The target was a pyridoxamine 5'-phosphate oxidase family protein from Nocardia sp. BMG51109.

Target sequence: MTSRLSVSHLLPPDEALRRLATVRFGRLVYSRRALLAVHPVDHLVDDGVIVVHTDPATLTLTGHRQVVAYEADSIDNDTRVGWHVTVEGVVEEVGEPDRLRWYQEVWHPAAVAGRLLRIHPEIVTGAEYRGPATIMTG

Starting antibody Fv, numbered sequentially along each chain: VH: EVQLQESGAELVRPGTSVKMSCKAAGYTFTHYYIGWVKQRPGHGLEWIGDISPYRGKINYNEKFKGKATLTADTSSSTAYMQLSSLTSEDSALYYCARIPQGGIYYFDYWGQGTLVTVSA VL: DIVMTQSPASLSASVGETVTITCRASENVSIFLTWYQQKQGKSPQLLVYNADNLAEGVPSRFSGSGSGTQFSLKINSLQPEDFGSYYCQHDYNRPFTFGTGTKLEIK

Computed backbone of the complex, before any changes:
């Protein structure tokens, strides 16, 4: 018997963003010296924008258009049922003092040092999975 | 302890306006949306609208545009709803309720309700 | 607008019984369905969000299930404090709409 993940359907972009709000953790993917780096981070979805809390050294902001990817999932390890969402979008630092204070209070970040980045989605893709293929009898 | 304390019952005449309040305590007022819900026997529960005290963003159910006006005062941690041009159909129990941040729109804590009775 | 239809509209049950209340959406609402309990004379209280997540402090005898257009709330081993009205609500898109309600009465 061979099993593979099967997509039950694709998620519309607005639903995919809503799914991100139901989990608190994902992976930030960015370019570092012509290679890809991947870091797990906590996130919050704020009115369609993804806010992540990162180590200050994780990503160097250029001040120009800079695109990252962000992905999160809720796939059960045993059944392989769940969903996965990927977002590509422009990243910038959250620098406004009132916004920083607000996110820190709502989110309760554990780290003493860190910074907040916001990701403005440009491409949002998502899928639901129904788990391994059904066993065929016969 | 999260509390939403609503203003007292109102007995009003048709064609007038009423403004009710919802005072928040036990949490940071600007961190959550406040939504408003109408309850009448035989009509169940109806979402009227919601307001973000932090952003000032307001969303109305189209059915209640022109009827309801939502405002918030961050200095007093109080949300308000005004109903205008009252008719007997506006007689109901009106709840304020808190909505979690982040694109999730269920109501996690509710006020006790304000009873509005519109009587000739 | 998405119409939420609950069944049954009322039911009578005894303490210790297991009951199931259903909610049907006229359109797909994905997992974005919430259940509230309203005891007589009281405000609604959150029971279940995102179809199957129990709110804080809610006993494990409550469980939610479903996705898309069909949802259920199951109450195992009813207790005296469980009698009252139950409402579903979707938050898939605006306007957010509530179910017609189910009144659960002691037999």
């Amino acid at each position: 018997m061979t099993s593979r993940l099967s997509v039950s359907h694709l998620l519309p972009p607005d639903e995919a963003l809503r799914r991100l709000a139901t989990v608190r953790f994902g992976r930030l993917v960015y370019s570092r010296r012509a290679l890809l780096a991947v870091h797990p981070v906590d996130h919050l979805v704020d009115d369609g924008v993804i806010v992540v809390h990162t180590d200050p050294a994780t990503l160097t902001l250029t001040g120009h258009r800079q695109v990252v990817a962000y992905e999160a999932d809720s796939i059960d390890n045993d059944t392989r049922v769940g969903w996965h969402v990927t977002v590509e979008g422009v990243v910038e630092e959250v620098g406004e003092p009132d916004r920083l204070r607000w996110y820190q209070e709502v989110w309760h970040p554990a780290a003493v040092a860190g910074r907040l980045l916001r990701i403005h989605p440009e491409i949002v893709t998502g899928a639901e999975y129904r788990g391994p293929a059904t066993i065929m009898t016969g | 302890e999260v509390q939403l304390q609503e203003s007292g019952a109102e007995l009003v005449r048709p064609g007038t306006s009423v403004k009710m309040s919802c005072k928040a305590a036990g949490y940071t007022f600007t961190h959550y949306y406040i939504g408003w819900v109408k309850q009448r026997p035989g009509h169940g529960l109806e979402w009227i609208g919601d307001i973000s005290p932090y952003r000032g963003k307001i969303n109305y159910n189209e059915k209640f545009k022109g009827k309801a006006t939502l405002t918030a005062d961050t200095s007093s941690s109080t949300a308000y709803m005004q109903l205008s041009s009252l008719t007997s159909e506006d007689s109901a129990l009106y709840y304020c309720a808190r909505i979690p941040q982040g694109g999730i729109y269920y109501f996690d804590y509710w006020g006790q309700g304000t009873l509005v009775t519109v009587s000739a | 607008d998405i119409v939420m239809t609950q069944s049954p509209a009322s039911l009578s049950a005894s303490v210790g019984e297991t009951v199931t209340i259903t909610c049907r959406a006229s359109e797909n609402v994905s997992i974005f369905l919430t259940w509230y309990q309203q005891k007589q004379g009281k405000s609604p209280q959150l029971l279940v969000y995102n179809a199957d997540n129990l709110a804080e402090g809610v006993p494990s005898r409550f469980s939610g299930s479903g996705s898309g257009t069909q949802f259920s709330l199951k109450i195992n081993s009813l207790q005296p404090e469980d009698f009252g009205s139950y409402y579903c609500q979707h938050d898939y898109n605006r306007p957010f709409t509530f179910g017609t309600g189910t009144k659960l009465e002691i037999k």

All structures and binding outcomes here were predicted by computation, and none was measured.

## Candidate 1: heavy-chain Y54F

Heavy-chain Y54F, in CDR-H2, was predicted to be inconsequential for binding. Tyr54 had rested against the target's helical Trp102, whereas the phenylalanine leaned on Arg99 of the same helix. The swap removed only a hydroxyl, so the ring alone appeared to be enough here. The starting design remained the running best.

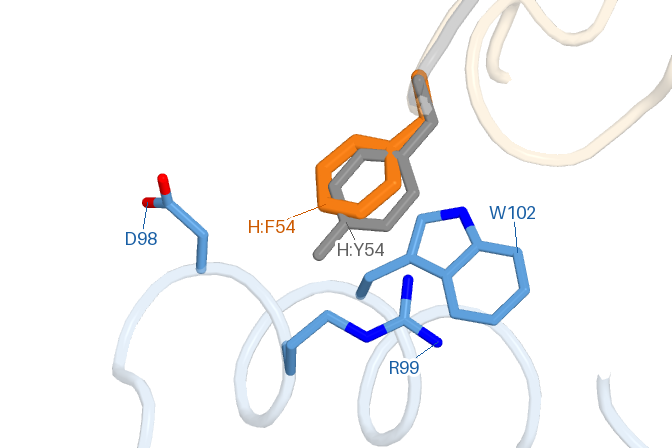
Heavy-chain Y54F near target Asp98, Arg99 and Trp102, with the old side chain in gray, the new one in orange and target residues in blue. These views use one predicted model apiece and draw its polar contacts as dashes; some don't hold up in repeat predictions, and the text doesn't count them.

## Candidate 2: heavy-chain G102S

Heavy-chain G102S, in CDR-H3, left predicted target engagement comparable to the running best. Gly102 had only grazed the target's Ala21 and Val45. Serine made a hydrogen bond to the backbone of target Asp47, but heavy-chain Gln101 lost its contact with target Trp102. The gain and loss may have cancelled, and the swap was not kept.

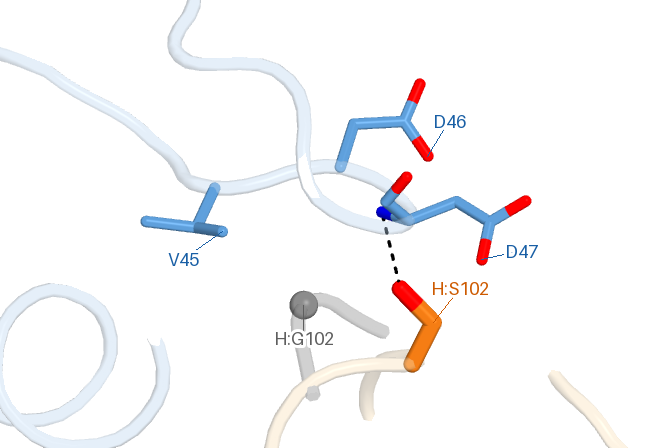
Heavy-chain G102S near target Val45, Asp46 and Asp47, with the old binder laid onto the new pose.

## Candidate 3: heavy-chain I104Q

Predicted binding by the heavy-chain I104Q variant surpassed that of the running best. Both isoleucine and glutamine at this CDR-H3 position lay against the target's helical Ala21, so the contacts did not explain the gain. A polar, unbranched side chain may simply have suited the spot better. This candidate became the running best.

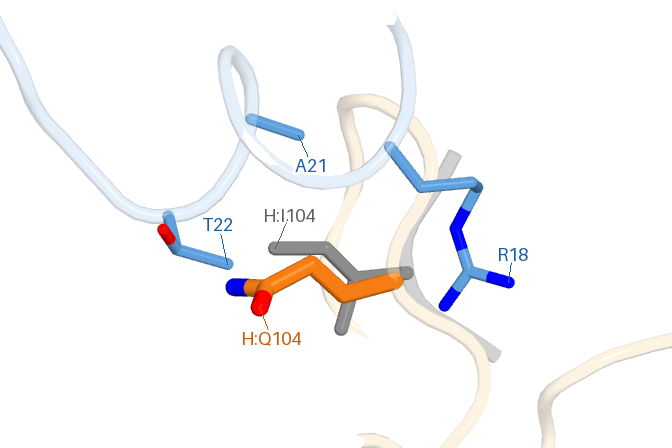
Heavy-chain I104Q near target Arg18, Ala21 and Thr22.

## Candidate 4: heavy-chain G103R

The predicted binding outlook for heavy-chain G103R, also in CDR-H3, was negative. Gly103 had made a backbone hydrogen bond to target Arg18. Arginine preserved it, added a salt bridge to target Asp14 and touched target Val45.

The cost appeared in the light chain, where Phe32 traded target Arg19 for Glu15 and Tyr92 lost its packing against Glu15. Fitting in a long side chain may have shifted the neighboring loops, outweighing the new salt bridge. Glycine stayed.

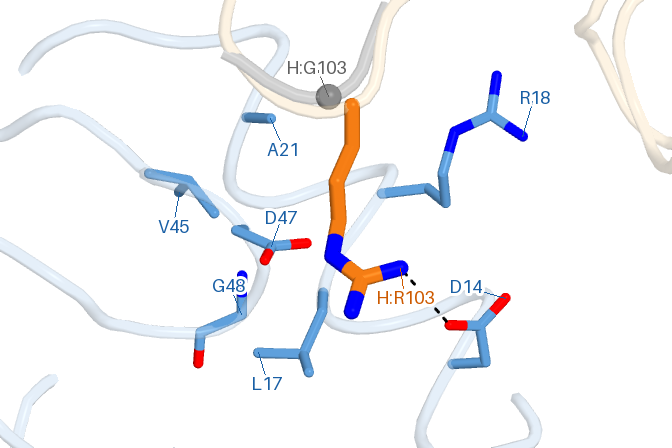
Heavy-chain G103R near target Asp14, Arg18, Val45 and Asp47.

## Candidate 5: heavy-chain R55K

For heavy-chain R55K, in CDR-H2, the computed call was that binding went up. Arg55 had formed a salt bridge with target Asp46, at the end of a strand, while sitting near the like charge of target Arg99. Lysine was still near Arg99, but it paired with both Asp46 and the loop residue Asp47 and lay against target Trp102. Its smaller charged tip may have fitted the acidic pair better.

Elsewhere, heavy-chain Gly103 gained a backbone-to-backbone hydrogen bond with target Val45, light-chain Asn28 hydrogen-bonded to target Glu15, and light-chain Tyr92 settled against target Arg18. Heavy-chain His31 lost contact with target Trp102. The running best now carried heavy-chain I104Q/R55K.

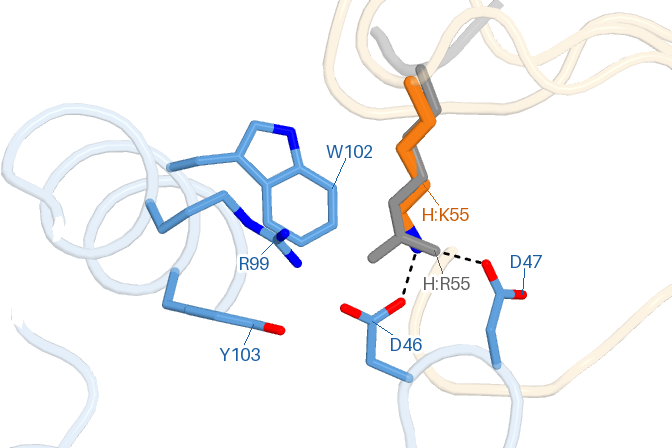
Heavy-chain R55K near target Asp46, Asp47, Arg99 and Trp102.

## Candidate 6: heavy-chain Y54S

Heavy-chain Y54S was predicted to weaken binding. In the running best, Tyr54 covered both Arg99 and Trp102 of the target, while serine hardly reached Trp102. The light chain also lost the Asn28 hydrogen bond to target Glu15 and the Tyr92 packing on target Arg18. Since phenylalanine had been tolerated, the missing ring was the likely cause. Tyrosine was retained.

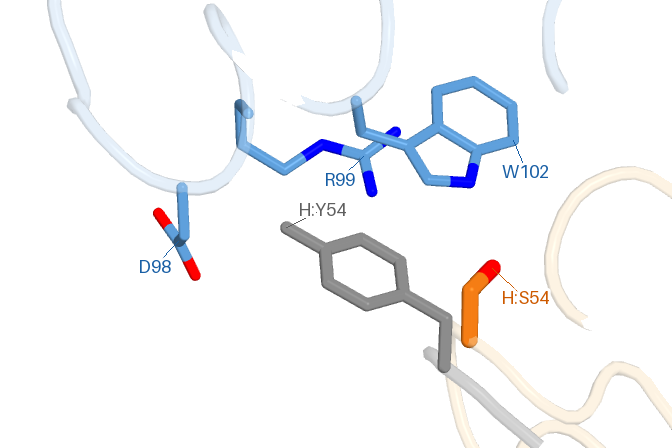
Heavy-chain Y54S near target Asp98, Arg99 and Trp102.

## Candidate 7: light-chain F32Y

The computed verdict on light-chain F32Y, in CDR-L1, was strongly detrimental. Phe32 had lain along the target helix bearing Arg18, Arg19 and Thr22. With tyrosine, the antibody could not be placed reliably, so there were no new contacts to interpret. The added hydroxyl may have been hard to accommodate against that helix. The swap was discarded.

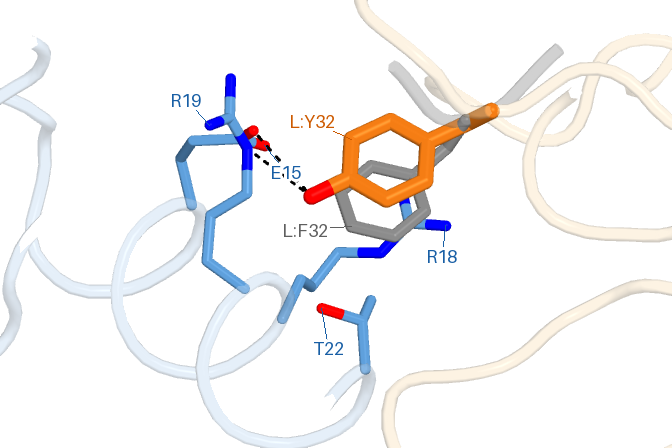
Light-chain F32Y with target Glu15, Arg18, Arg19 and Thr22.

## Candidate 8: light-chain Y92E

With light-chain Y92E, in CDR-L3, predicted target engagement fell far below the running best. Tyr92 had packed against target Glu15 and Arg18 and made a backbone hydrogen bond to Arg18. The glutamate variant gave no trustworthy pose. An acid might seem a good partner for arginine, but this one removed a broad ring and probably put negative charge near target Asp14 and Glu15. The running best was unchanged.

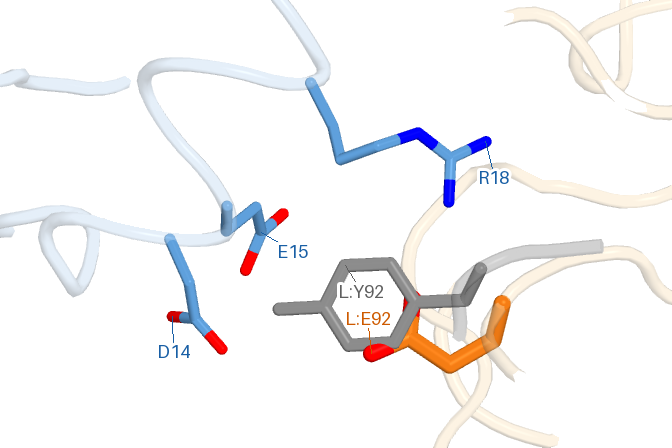
Light-chain Y92E with target Asp14, Glu15 and Arg18.

## Candidate 9: heavy-chain H31L

Modelled binding by the heavy-chain H31L variant resembled that of the running best. His31, in CDR-H1, had hydrogen-bonded to target Glu105 and packed against Glu105 and Val106. Leucine gave up the hydrogen bond but kept the packing and extended it to target Trp102. Light-chain Asn28 lost its bond to target Glu15, and light-chain Tyr92 its packing on target Arg18. Extra nonpolar contact may have offset these losses. Histidine stayed.

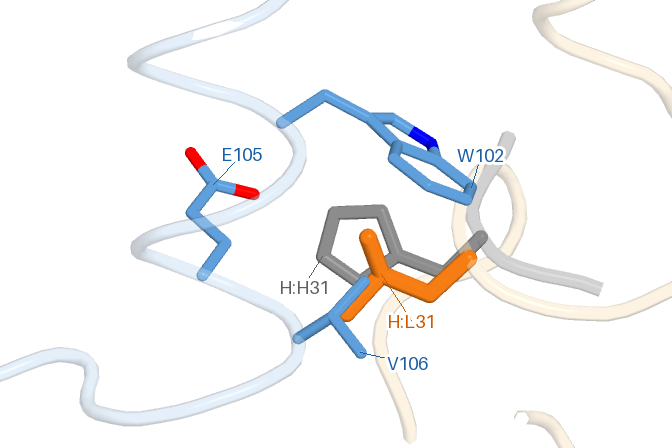
Heavy-chain H31L near target Trp102, Glu105 and Val106.

## Candidate 10: heavy-chain Y54N

Heavy-chain Y54N had an unfavorable predicted outlook for binding. Asparagine still touched target Trp102 but lacked tyrosine's contact with target Arg99, and light-chain Tyr92 again lost its packing on target Arg18. Taken with the serine and phenylalanine variants, this suggested that the position needed a broad aromatic face more than a polar group. The swap was dropped.

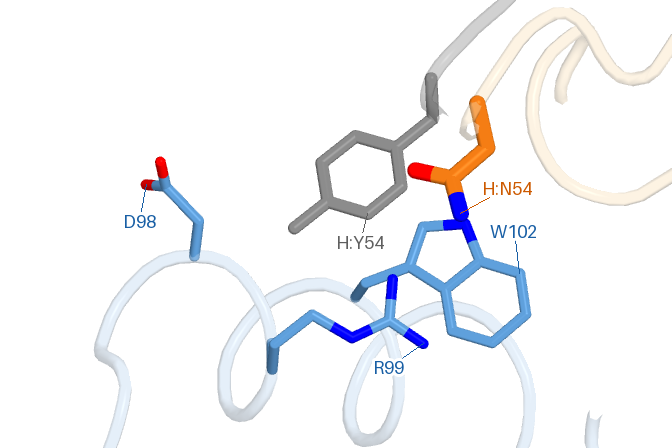
Heavy-chain Y54N near target Asp98, Arg99 and Trp102.

## Candidate 11: light-chain S30Q

The prediction for light-chain S30Q, in CDR-L1, was that binding went sharply down. Ser30 had sat against target Glu15 and hydrogen-bonded to both Glu15 and Arg19, a helical turn apart. No dependable pose emerged with glutamine. Although it can also donate and accept hydrogen bonds, it was probably too long for so close an approach. Serine was retained.

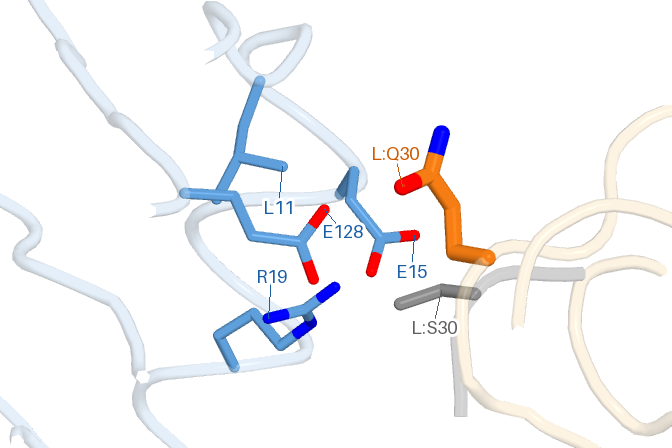
Light-chain S30Q with target Leu11, Glu15, Arg19 and Glu128.

## Candidate 12: heavy-chain G102F

Heavy-chain G102F was predicted to strengthen binding. Glycine had merely brushed the target's Ala21, Leu44 and Val45. Phenylalanine packed against Leu44, Val45 and Asp46 on the target strand and against Trp102 and Val106 on the target helix. The ring apparently filled a largely hydrophobic space between them, which the earlier serine was too small and polar to exploit.

Heavy-chain Gly103 lost its backbone bond with target Val45, while heavy-chain Lys55 was no longer close to the like charge of target Arg99. Heavy-chain I104Q/R55K/G102F became the running best.

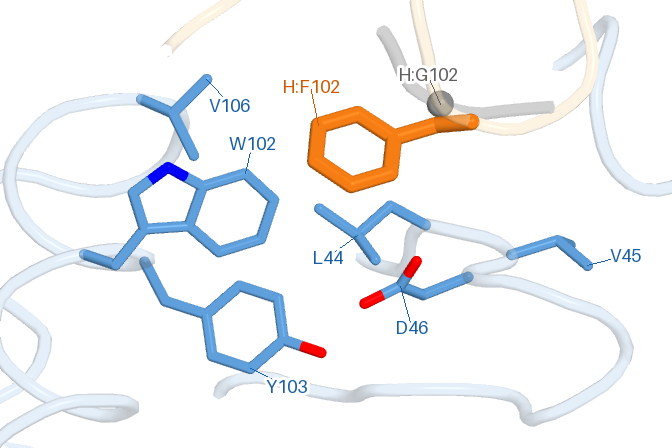
Heavy-chain G102F near target Leu44, Val45, Asp46, Trp102 and Val106.

## Candidate 13: light-chain F32L

Light-chain F32L was judged inconsequential for predicted binding. Leucine kept phenylalanine's contact with target Arg18 but not those with Arg19 and Thr22. Light-chain Asn50 took up packing on Thr22 and heavy-chain Gln104 regained it on target Ala21, while heavy-chain Lys57 lost its salt bridge to target Asp47. A smaller nonpolar side chain seemed acceptable, perhaps because neighbors compensated. The swap was not carried forward.

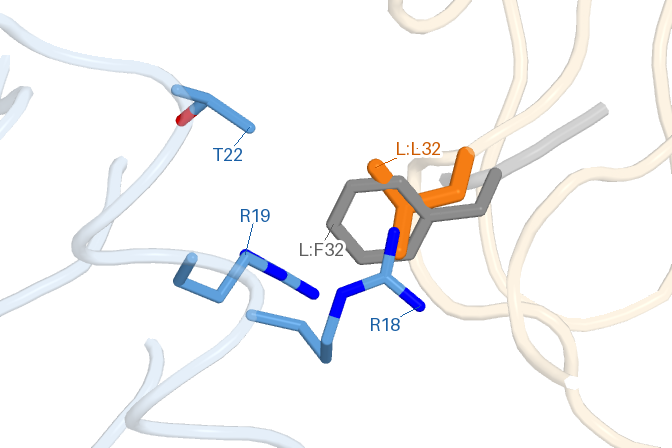
Light-chain F32L near target Arg18, Arg19 and Thr22.

## Candidate 14: light-chain N28T

The computed effect of light-chain N28T, in CDR-L1, was to leave target engagement near that of the running best. Asn28 had hydrogen-bonded to target Glu15, whereas threonine made no consistent contact with the target. That bond therefore seemed to contribute little, and its loss in earlier candidates probably explained little of their outcomes. Asparagine stayed.

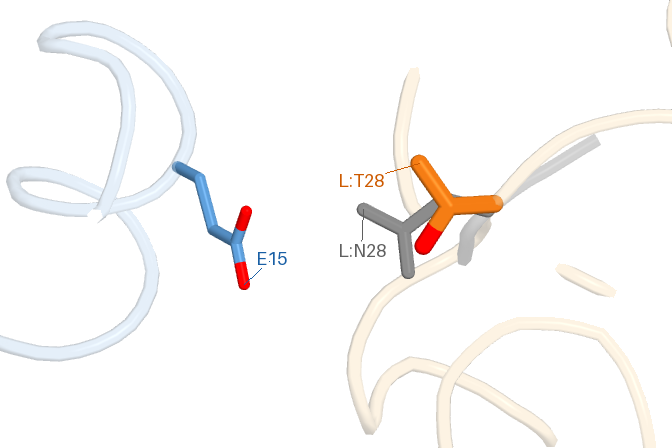
Light-chain N28T with target Glu15.

## Candidate 15: light-chain F32Y

When light-chain F32Y was tried on the running best carrying heavy-chain Phe102, its predicted binding trailed. This time the pose could be read. Tyrosine packed against target Glu15 and Arg18 and hydrogen-bonded to the backbone of Arg19, giving up phenylalanine's packing on Arg19 and Thr22.

Light-chain Asn28 lost its bond to target Glu15, and light-chain Ser30 and Tyr92 lost their packing on it. As leucine had been tolerated, the hydroxyl was the likely problem, perhaps repositioning the ring at its neighbors' expense. Phenylalanine was retained.

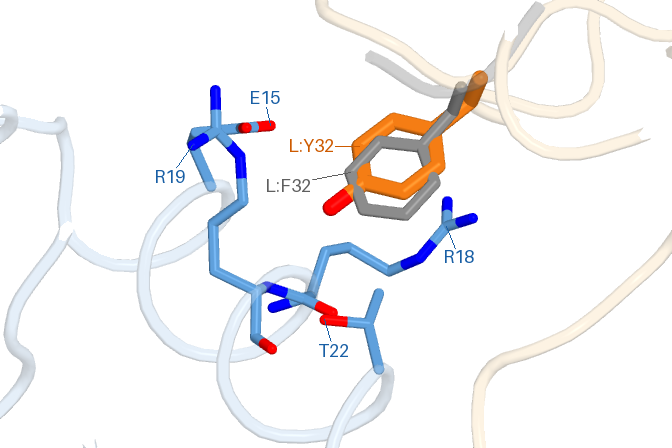
Light-chain F32Y near target Glu15, Arg18, Arg19 and Thr22.

## Candidate 16: heavy-chain Y105F

For heavy-chain Y105F, in CDR-H3, the predicted binding outlook was neutral. Both rings lay against target Arg18. Aromatic faces suit arginine's flat, charged end, and the hydroxyl appeared to add little. The running best kept its tyrosine.

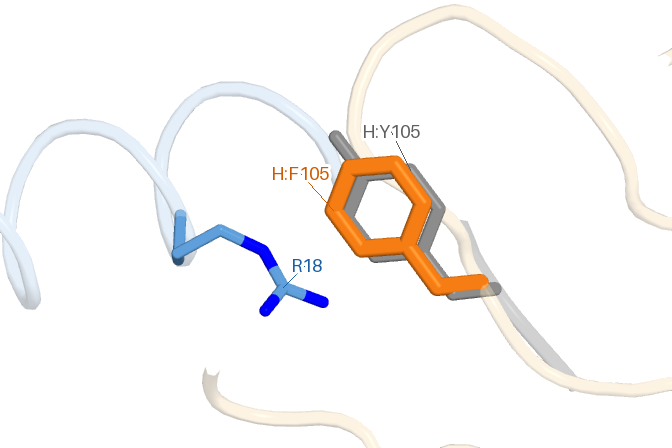
Heavy-chain Y105F near target Arg18.

## Candidate 17: light-chain S30N

The computed call on light-chain S30N was that binding went down. Asparagine reproduced serine's hydrogen bonds to target Glu15 and Arg19 and its packing on Glu15. Light-chain Tyr92 gained a hydrogen bond to Glu15 as light-chain Asn28 lost its own. These contacts did not account for the decline, although the larger drop with glutamine suggested that the penalty grew with side-chain length. The swap was not kept.

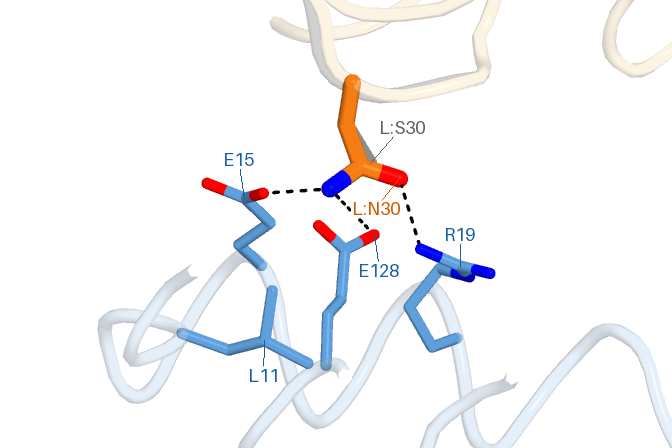
Light-chain S30N near target Leu11, Glu15, Arg19 and Glu128.

## The final design and what the target wants

The best design overall was candidate 12, carrying heavy-chain I104Q/R55K/G102F. It was predicted to bind far better than the starting design, with a confidently modelled interface.

Final sequence: VH: EVQLQESGAELVRPGTSVKMSCKAAGYTFTHYYIGWVKQRPGHGLEWIGDISPYKGKINYNEKFKGKATLTADTSSSTAYMQLSSLTSEDSALYYCARIPQFGQYYFDYWGQGTLVTVSA VL: DIVMTQSPASLSASVGETVTITCRASENVSIFLTWYQQKQGKSPQLLVYNADNLAEGVPSRFSGSGSGTQFSLKINSLQPEDFGSYYCQHDYNRPFTFGTGTKLEIK

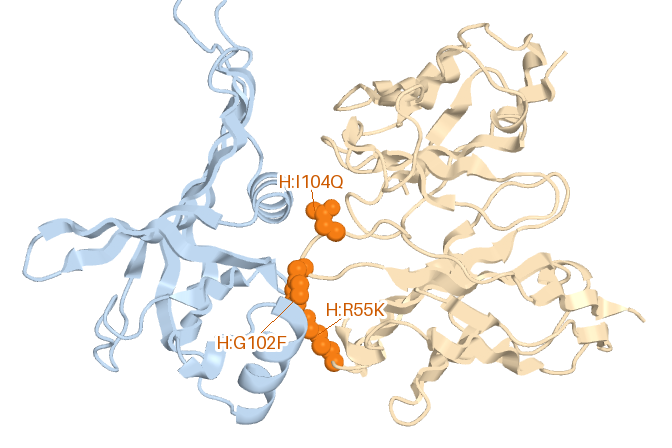
The whole final complex, with the target in pale blue, the binder in pale orange and side chains that differ from the start as orange spheres.

Around target Trp102, the predictions favored aromatic heavy-chain residues. Phe102 filled the space beside target Leu44, Val45 and Val106, and position 54 needed a ring against target Arg99 and Trp102. In the final model, Tyr54 also hydrogen-bonded to target Asp98 and Arg99. Heavy-chain Thr30 and Gln101 completed the contact with Trp102, and position 31 accepted histidine or leucine. The target's Asp46 and Asp47 were met by positive charge from heavy-chain Lys55 and Lys57, with lysine preferred to arginine at 55.

On the other helix, the favored design surrounded target Arg18 with a salt bridge from light-chain Asp91, backbone hydrogen bonds from heavy-chain Gly103 and light-chain Asp91 and Tyr92, and the rings of heavy-chain Tyr105 and light-chain Phe32 and Tyr92. Target Glu15 and Arg19 were best served by a small serine at light-chain 30, with light-chain Ile31 resting on Arg19. Glutamine was preferred to isoleucine at heavy-chain 104, though it made no steady contact in the final model.

The predictions argued against small polar residues at heavy-chain 54, arginine at heavy-chain 103, longer amides at light-chain 30, tyrosine at light-chain 32 and glutamate at light-chain 92. Added bulk was favored where it filled open space between the target's strand and helix, and disfavored where the binder already sat close against the Arg18 helix.